The binder covered a largely hydrophobic surface of a putative sterol carrier protein from Thermotogae, where helices and strands came together, with a few polar side chains nearby.

Target sequence: MTLKDALEKIGNLNPETLEGIEGCFSFRINDGDPEEFAVVIASGRAEILLNGEKSDCLVETDIETFRDVLEGSISPLSAFMSGRIKISGDLSHAMKLSKLLGGV

Starting binder, an 84-residue minibinder: SRAAASLLRFLIQLSYIIRLAAARDPKVGREEQKRQIREVRREVAAFKFPDPEEKRREEAELDAYLRREFPEAFEEVIAEEAAQ

Predicted complex (target, then binder):
Amino acid sequence: MTLKDALEKIGNLNPETLEGIEGCFSFRINDGDPEEFAVVIASGRAEILLNGEKSDCLVETDIETFRDVLEGSISPLSAFMSGRIKISGDLSHAMKLSKLLGGV
Amino acid sequence: SRAAASLLRFLIQLSYIIRLAAARDPKVGREEQKRQIREVRREVAAFKFPDPEEKRREEAELDAYLRREFPEAFEEVIAEEAAQ
Repeated sequence: MTLKDALEKIGNLNPETLEGIEGCFSFRINDGDPEEFAVVIASGRAEILLNGEKSDCLVETDIETFRDVLEGSISPLSAFMSGRIKISGDLSHAMKLSKLLGGV
Repeated sequence: SRAAASLLRFLIQLSYIIRLAAARDPKVGREEQKRQIREVRREVAAFKFPDPEEKRREEAELDAYLRREFPEAFEEVIAEEAAQ
């Protein structure tokens, strides 16, 4: 599965499964195509911004890790705990967003 | 689709990651750290893994991470759970 294919799937997420979730998550994927994008979740919809506005939370990883996560070879949490995913930014704002996600 | 389910699971687990990263802020007190540790451990234990061995491995990895990154708060959480 290519990164482009994965991004199209994000845009088609079921609105019911996203109810009550709001947030903007910036991604930087080393060797990705695209290398940078944002996932914006609002009003039960997920959108991808390729010319993206900044968010308070930046997720950094490489294309191999991102692909492994999407294919289920490693969980995102495991990848983070082993240093394959880095999180940065204003996490006080991101903490509000993570509470909304956690409630799903 | 499988890809959509994988992406939703990614967003859910990203919430665990963000909460743990935020709890490392020095302004976050010990009781809030313990609250986040308990909540993430409970949610990971409830997370649907395709393979029970993967679940056990991820839970063990989480506890190792928590012991390393939050040694005092994690030890208190474990001791309090053992006393119940």

The binder's first helix lay against target residues including F25, F27, L70, P76 and M95, while its third helix reached target S75, L77, S78 and M81. All structures, and all gains or losses in binding, were computed rather than measured. Each trial mutated the running best binder and was compared with it.

## Trial 1: F10L and A22Y

Taken together, F10L and A22Y were predicted to bind the target more tightly than the starting design. At binder position 10, leucine kept target F27 and P76 but gave up F66 and V69. At position 22, alanine had reached only target M95, whereas tyrosine also lay against L91 and S92. The broad ring may have covered more nonpolar surface, but neither mutation was tested alone. Both were carried forward.

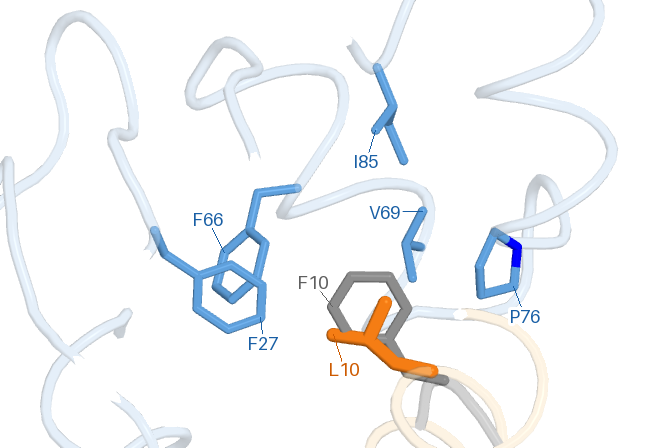
F10L near target F27, F66, V69 and P76, with the old side chain gray, the new one orange and target residues blue. The close-ups each come from a single predicted structure, whose polar contacts are dashed; the description keeps to bonds found in a majority of the models.

## Trial 2: E58K

E58K, in the third helix, was a predicted setback. Glutamate had hydrogen-bonded to target S75 and rested against L77. Lysine bonded to both S75 and S78 but lost L77, suggesting that hydrogen bonds alone did not make up for the changed packing or reversed charge. Glutamate stayed.

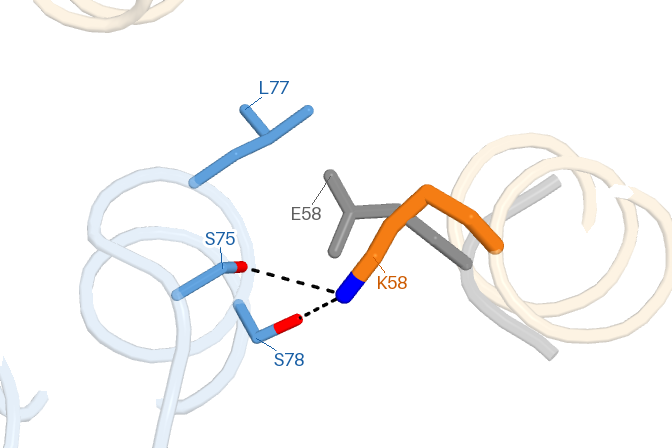
E58K beside target S75, L77 and S78.

## Trial 3: E43R

With E43R, the modelled binder held the target about as firmly. This second-helix position only grazed the target's tail, at G102 before and at L101 and G103 afterward, which probably made its charge unimportant. The mutation was not kept.

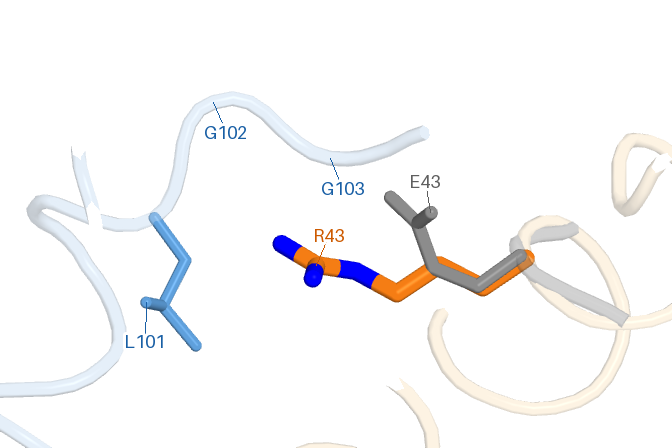
E43R near target L101, G102 and G103.

## Trial 4: R19V

Predicted binding strength for R19V was lower than for the running best. Both side chains lay against target M95 from the first helix, so the contacts did not explain the loss. Valine's poor helix-forming tendency may have contributed. Arginine was retained.

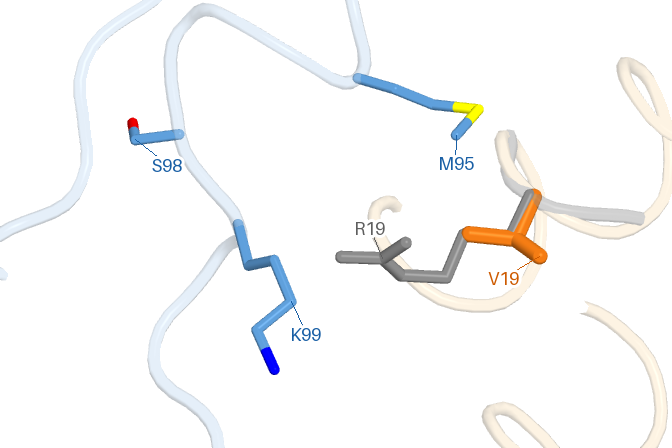
R19V near target M95, S98 and K99.

## Trial 5: S15F

Taken alone, S15F was expected to bind more tightly than the running best. Serine, midway along the first helix, had touched only target S98. Phenylalanine also reached I21, F25, L97 and L101, apparently filling a hydrophobic space that the small polar side chain had left open. It joined the running best.

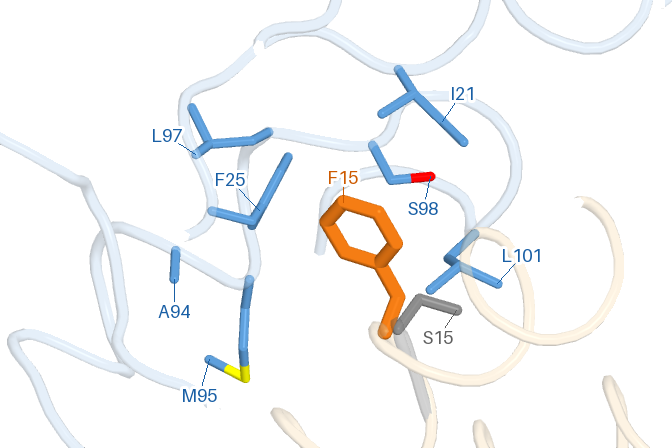
S15F among target I21, F25, L97, S98 and L101.

## Trial 6: L20M and A21G

The pairing of L20M and A21G was a computed setback and was discarded. Methionine lost leucine's contact with target F80, while glycine only brushed L91, where alanine had also brushed F80 and I87. The binder shifted, and its F15 left target I21 and F25. Either the lost packing or glycine's loosening of the helix could have been responsible.

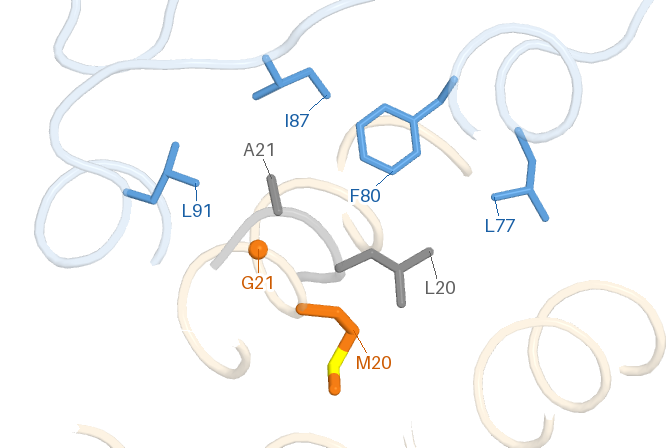
L20M and A21G near target L77, F80, I87 and L91.

## Trial 7: F15W and A21V

With F15W and A21V, the binder was predicted to hold the target less firmly. Valine made fuller contact with target F80 and L91 than alanine had, but tryptophan kept only S98 of phenylalanine's partners. The larger ring may not have fitted, although valine could have shared the blame. Neither was kept.

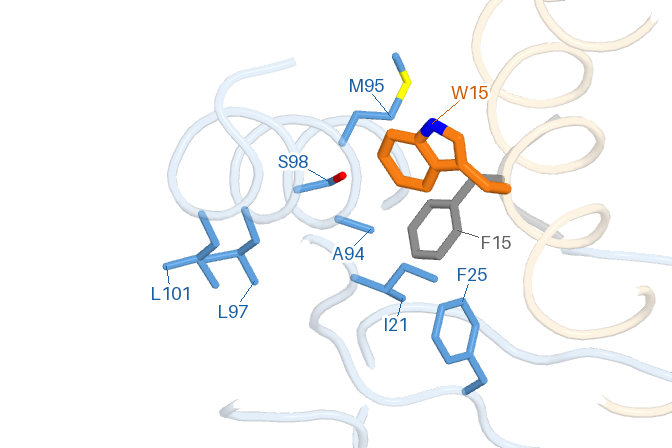
F15W near target I21, F25, L97, S98 and L101.

## Trial 8: L8V and L20S

Predicted binding for L8V with L20S was far weaker than for the running best. The leucines had rested against target T17 and F80, respectively, and the variant could not be placed on the target with confidence. Both replacements offered less nonpolar surface and suited a helix less well, but their effects could not be separated. Both leucines stayed.

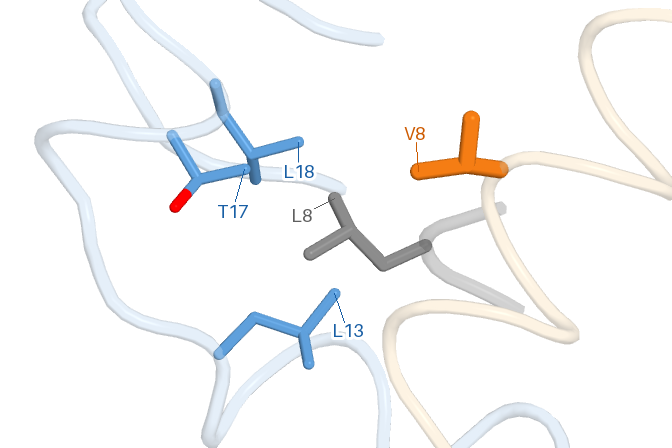
L8V near target L13, T17 and L18, with the variant laid onto the earlier design's pose.

## Trial 9: S6N

On its own, S6N was expected to bind about as tightly as the running best. Near the start of the first helix, serine had hydrogen-bonded to the backbone of target V69 and L70. Asparagine kept the bond and packing at L70, which apparently sufficed. Serine remained.

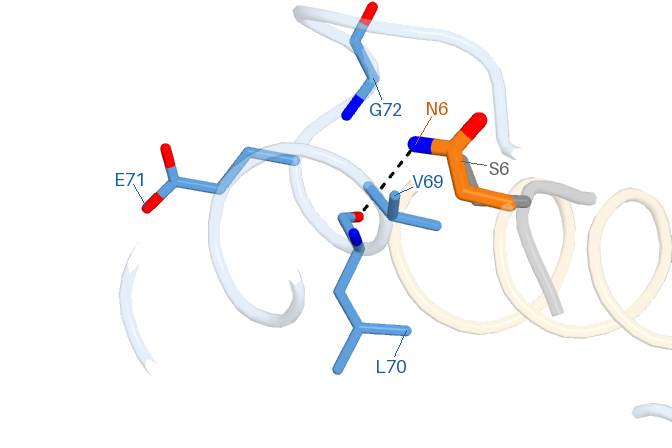
S6N beside target V69, L70, E71 and G72.

## Trial 10: Y65W

Y65W was a neutral change in the predictions. Tyrosine in the third helix had lain against target M81. Tryptophan added contact with F80 and a hydrogen bond to the M81 backbone, yet these brought no evident benefit, and it was not adopted.

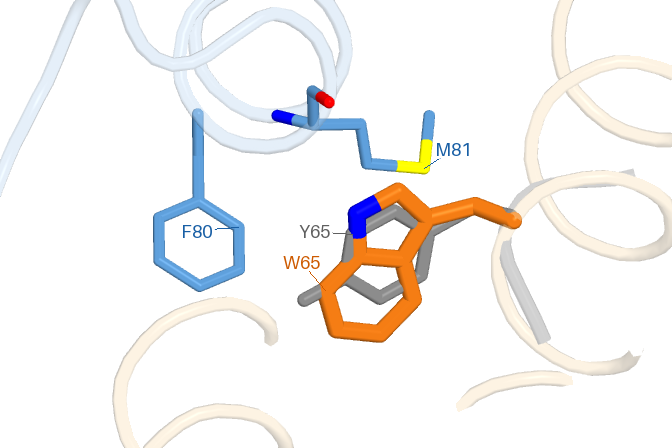
Y65W against target F80 and M81.

## Trial 11: Y16F

With Y16F, the computed hold on the target was about as firm. Removing the hydroxyl preserved packing against target L77 and lost contact with L101, suggesting that neither the hydroxyl nor that contact mattered much. The running best was unchanged.

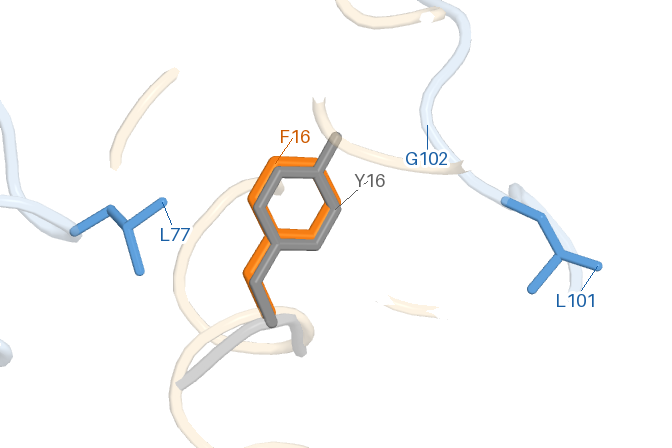
Y16F near target L77, L101 and G102.

## Trial 12: I17H and R19Q

Modelled binding for I17H with R19Q was far weaker, and no reliable placement emerged. Isoleucine had nestled among target P76, L77, F80 and I87, while arginine had touched M95 and bonded to the L101 backbone. Polar histidine probably suited that oily hollow poorly, but replacing binder R19 had already been costly in trial 4. Both mutations were dropped.

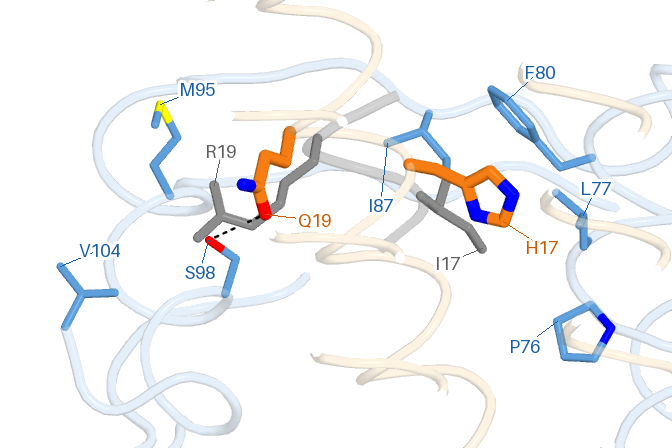
I17H and R19Q near target P76, L77, F80, I87 and M95.

## Trial 13: L8R and L11F

Together, L8R and L11F were predicted to bind more tightly than the running best. Arginine kept leucine's contact with target T17 and added hydrogen bonds to the backbone of T17 and E19. At binder position 11, leucine had reached only target I41, whereas phenylalanine also met I10, I21, F25, F27 and V39. Polar anchoring and fuller hydrophobic packing could each have helped, and both mutations were carried forward.

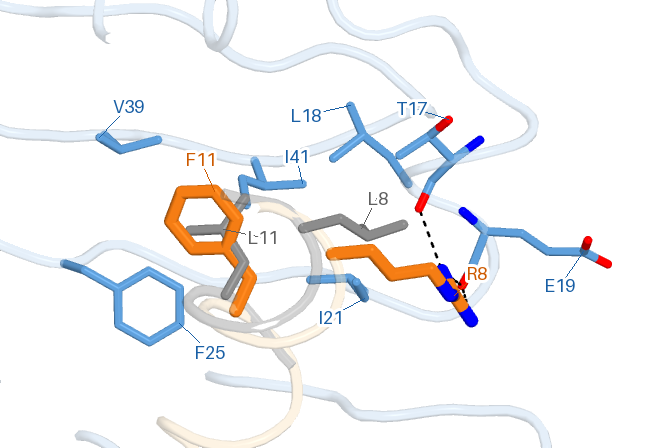
L8R and L11F near target T17, E19, I21, F25, V39 and I41.

## Trial 14: R8M

R8M was a predicted setback. Methionine still lay against target T17, but could not donate arginine's hydrogen bonds to the target backbone, and binder F11 and I12 lost contact with target I21. This single change suggested that arginine contributed in its own right, perhaps also by steadying the neighboring packing. It was retained.

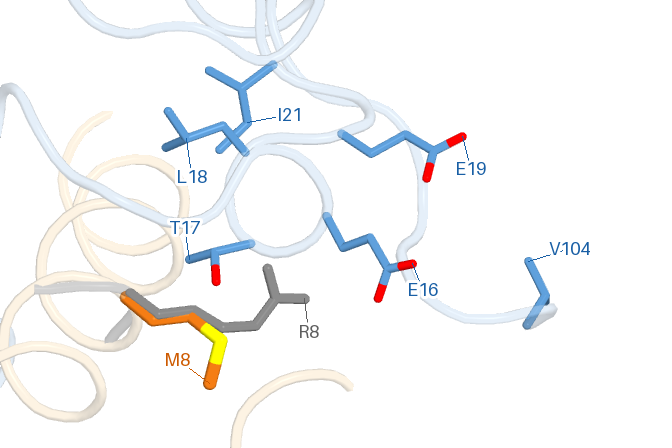
R8M beside target T17, L18, E19 and I21.

## Trial 15: L10R and E58K

With L10R and E58K, the modelled binder held the target far less firmly. Arginine bonded to the backbone of target V69 and touched V69 and G72, but lost leucine's contact with P76. Lysine kept only the bond to target S78, losing S75 and L77. The binder shifted, and its S6 left target L70. E58K alone had cost less in an earlier design, so a charge at the nonpolar position 10 probably added to the damage. Neither was kept.

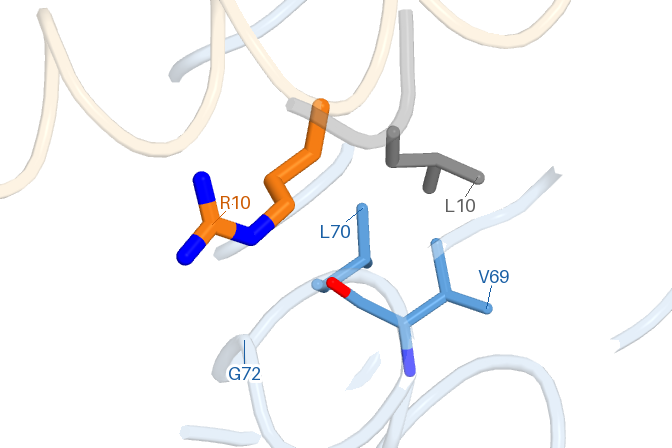
L10R near target V69, L70 and G72, with the old binder laid onto the new pose.

## Trial 16: R8Y and L10A

Predicted binding strength for R8Y with L10A was far below that of the running best. Tyrosine touched target T17 without arginine's backbone bonds, and alanine hardly reached V69 and P76, where leucine had sat. Binder F11 also lost target F25. Reduced hydrogen bonding and reduced packing probably both counted, and the pair was discarded.

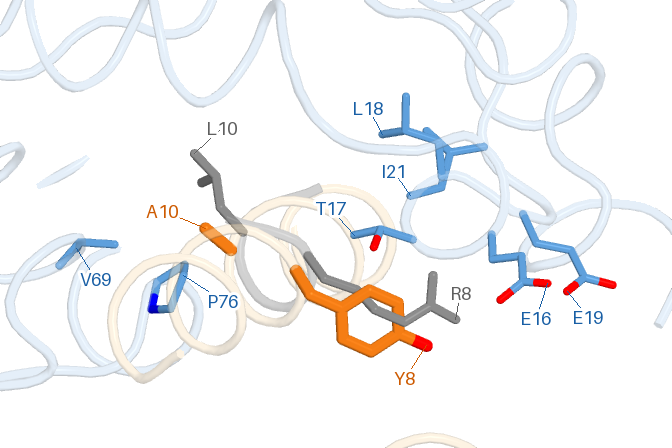
R8Y and L10A near target T17, E19, V69 and P76.

## Trial 17: R9P

Taken alone, R9P was expected to bind less tightly than the running best. Arginine had lain along target S75 and P76, whereas proline made no lasting contact. Binder S6 and L7 also lost target L70 and K9, respectively. Proline lacks a backbone NH and may have distorted this end of the helix. Arginine stayed.

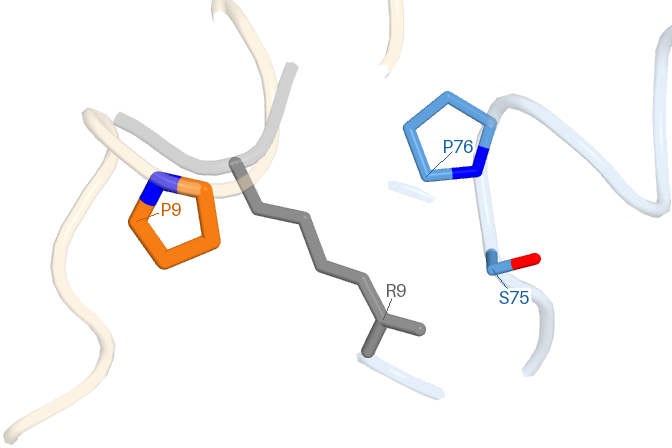
R9P beside target S75 and P76.

## Trial 18: F15L and Y65W

The combination of F15L and Y65W was neutral in the predictions. Leucine kept target F25 but gave up I21, S98, K99 and L100, while tryptophan touched F80 and M81 just as tyrosine had. Since Y65W had been neutral before, a smaller hydrophobic residue seemed adequate at binder position 15, despite its reduced reach. Neither mutation was adopted.

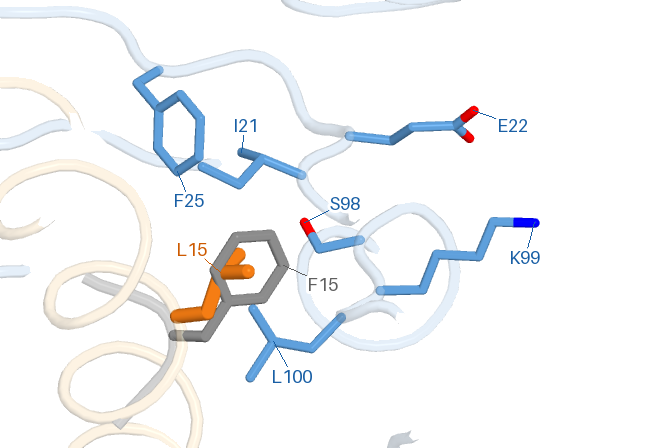
F15L near target I21, F25, S98, K99 and L100.

## What the target favored

The best design came from trial 13 and carried L8R, F10L, L11F, S15F and A22Y. It was predicted to bind far better than the start, with a confidently modelled interface.

Final binder: SRAAASLRRLFIQLFYIIRLAYARDPKVGREEQKRQIREVRREVAAFKFPDPEEKRREEAELDAYLRREFPEAFEEVIAEEAAQ

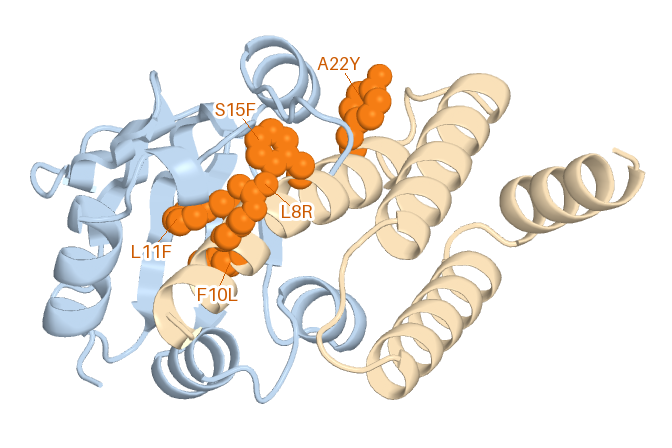
The final complex, with the target pale blue, the binder pale orange and side chains that differ from the start as orange spheres.

The predictions favored an unbroken first helix presenting a hydrophobic face. This meant phenylalanine at binder position 11 and phenylalanine or leucine at 15, facing the region around target F25. The best design also placed L10 against target V69 and P76, I17 and L20 near target F80, and Y22 against target L91 and M95, although these positions, like 11, were only changed in pairs.

Around that face, the predictions favored binder R8 bonded to the target's T17 and E19 backbone, E58 beside target S75 and S78, and arginine at binder positions 9 and 19. Binder positions 6, 16, 43 and 65 tolerated the substitutions tried. Proline at binder position 9, valine at 19, lysine at 58 and methionine in place of R8 were each disfavored. With less certainty, the paired trials also argued against shrinking or charging binder position 10, polar residues at 17 or 20, tryptophan at 15 and glycine at 21.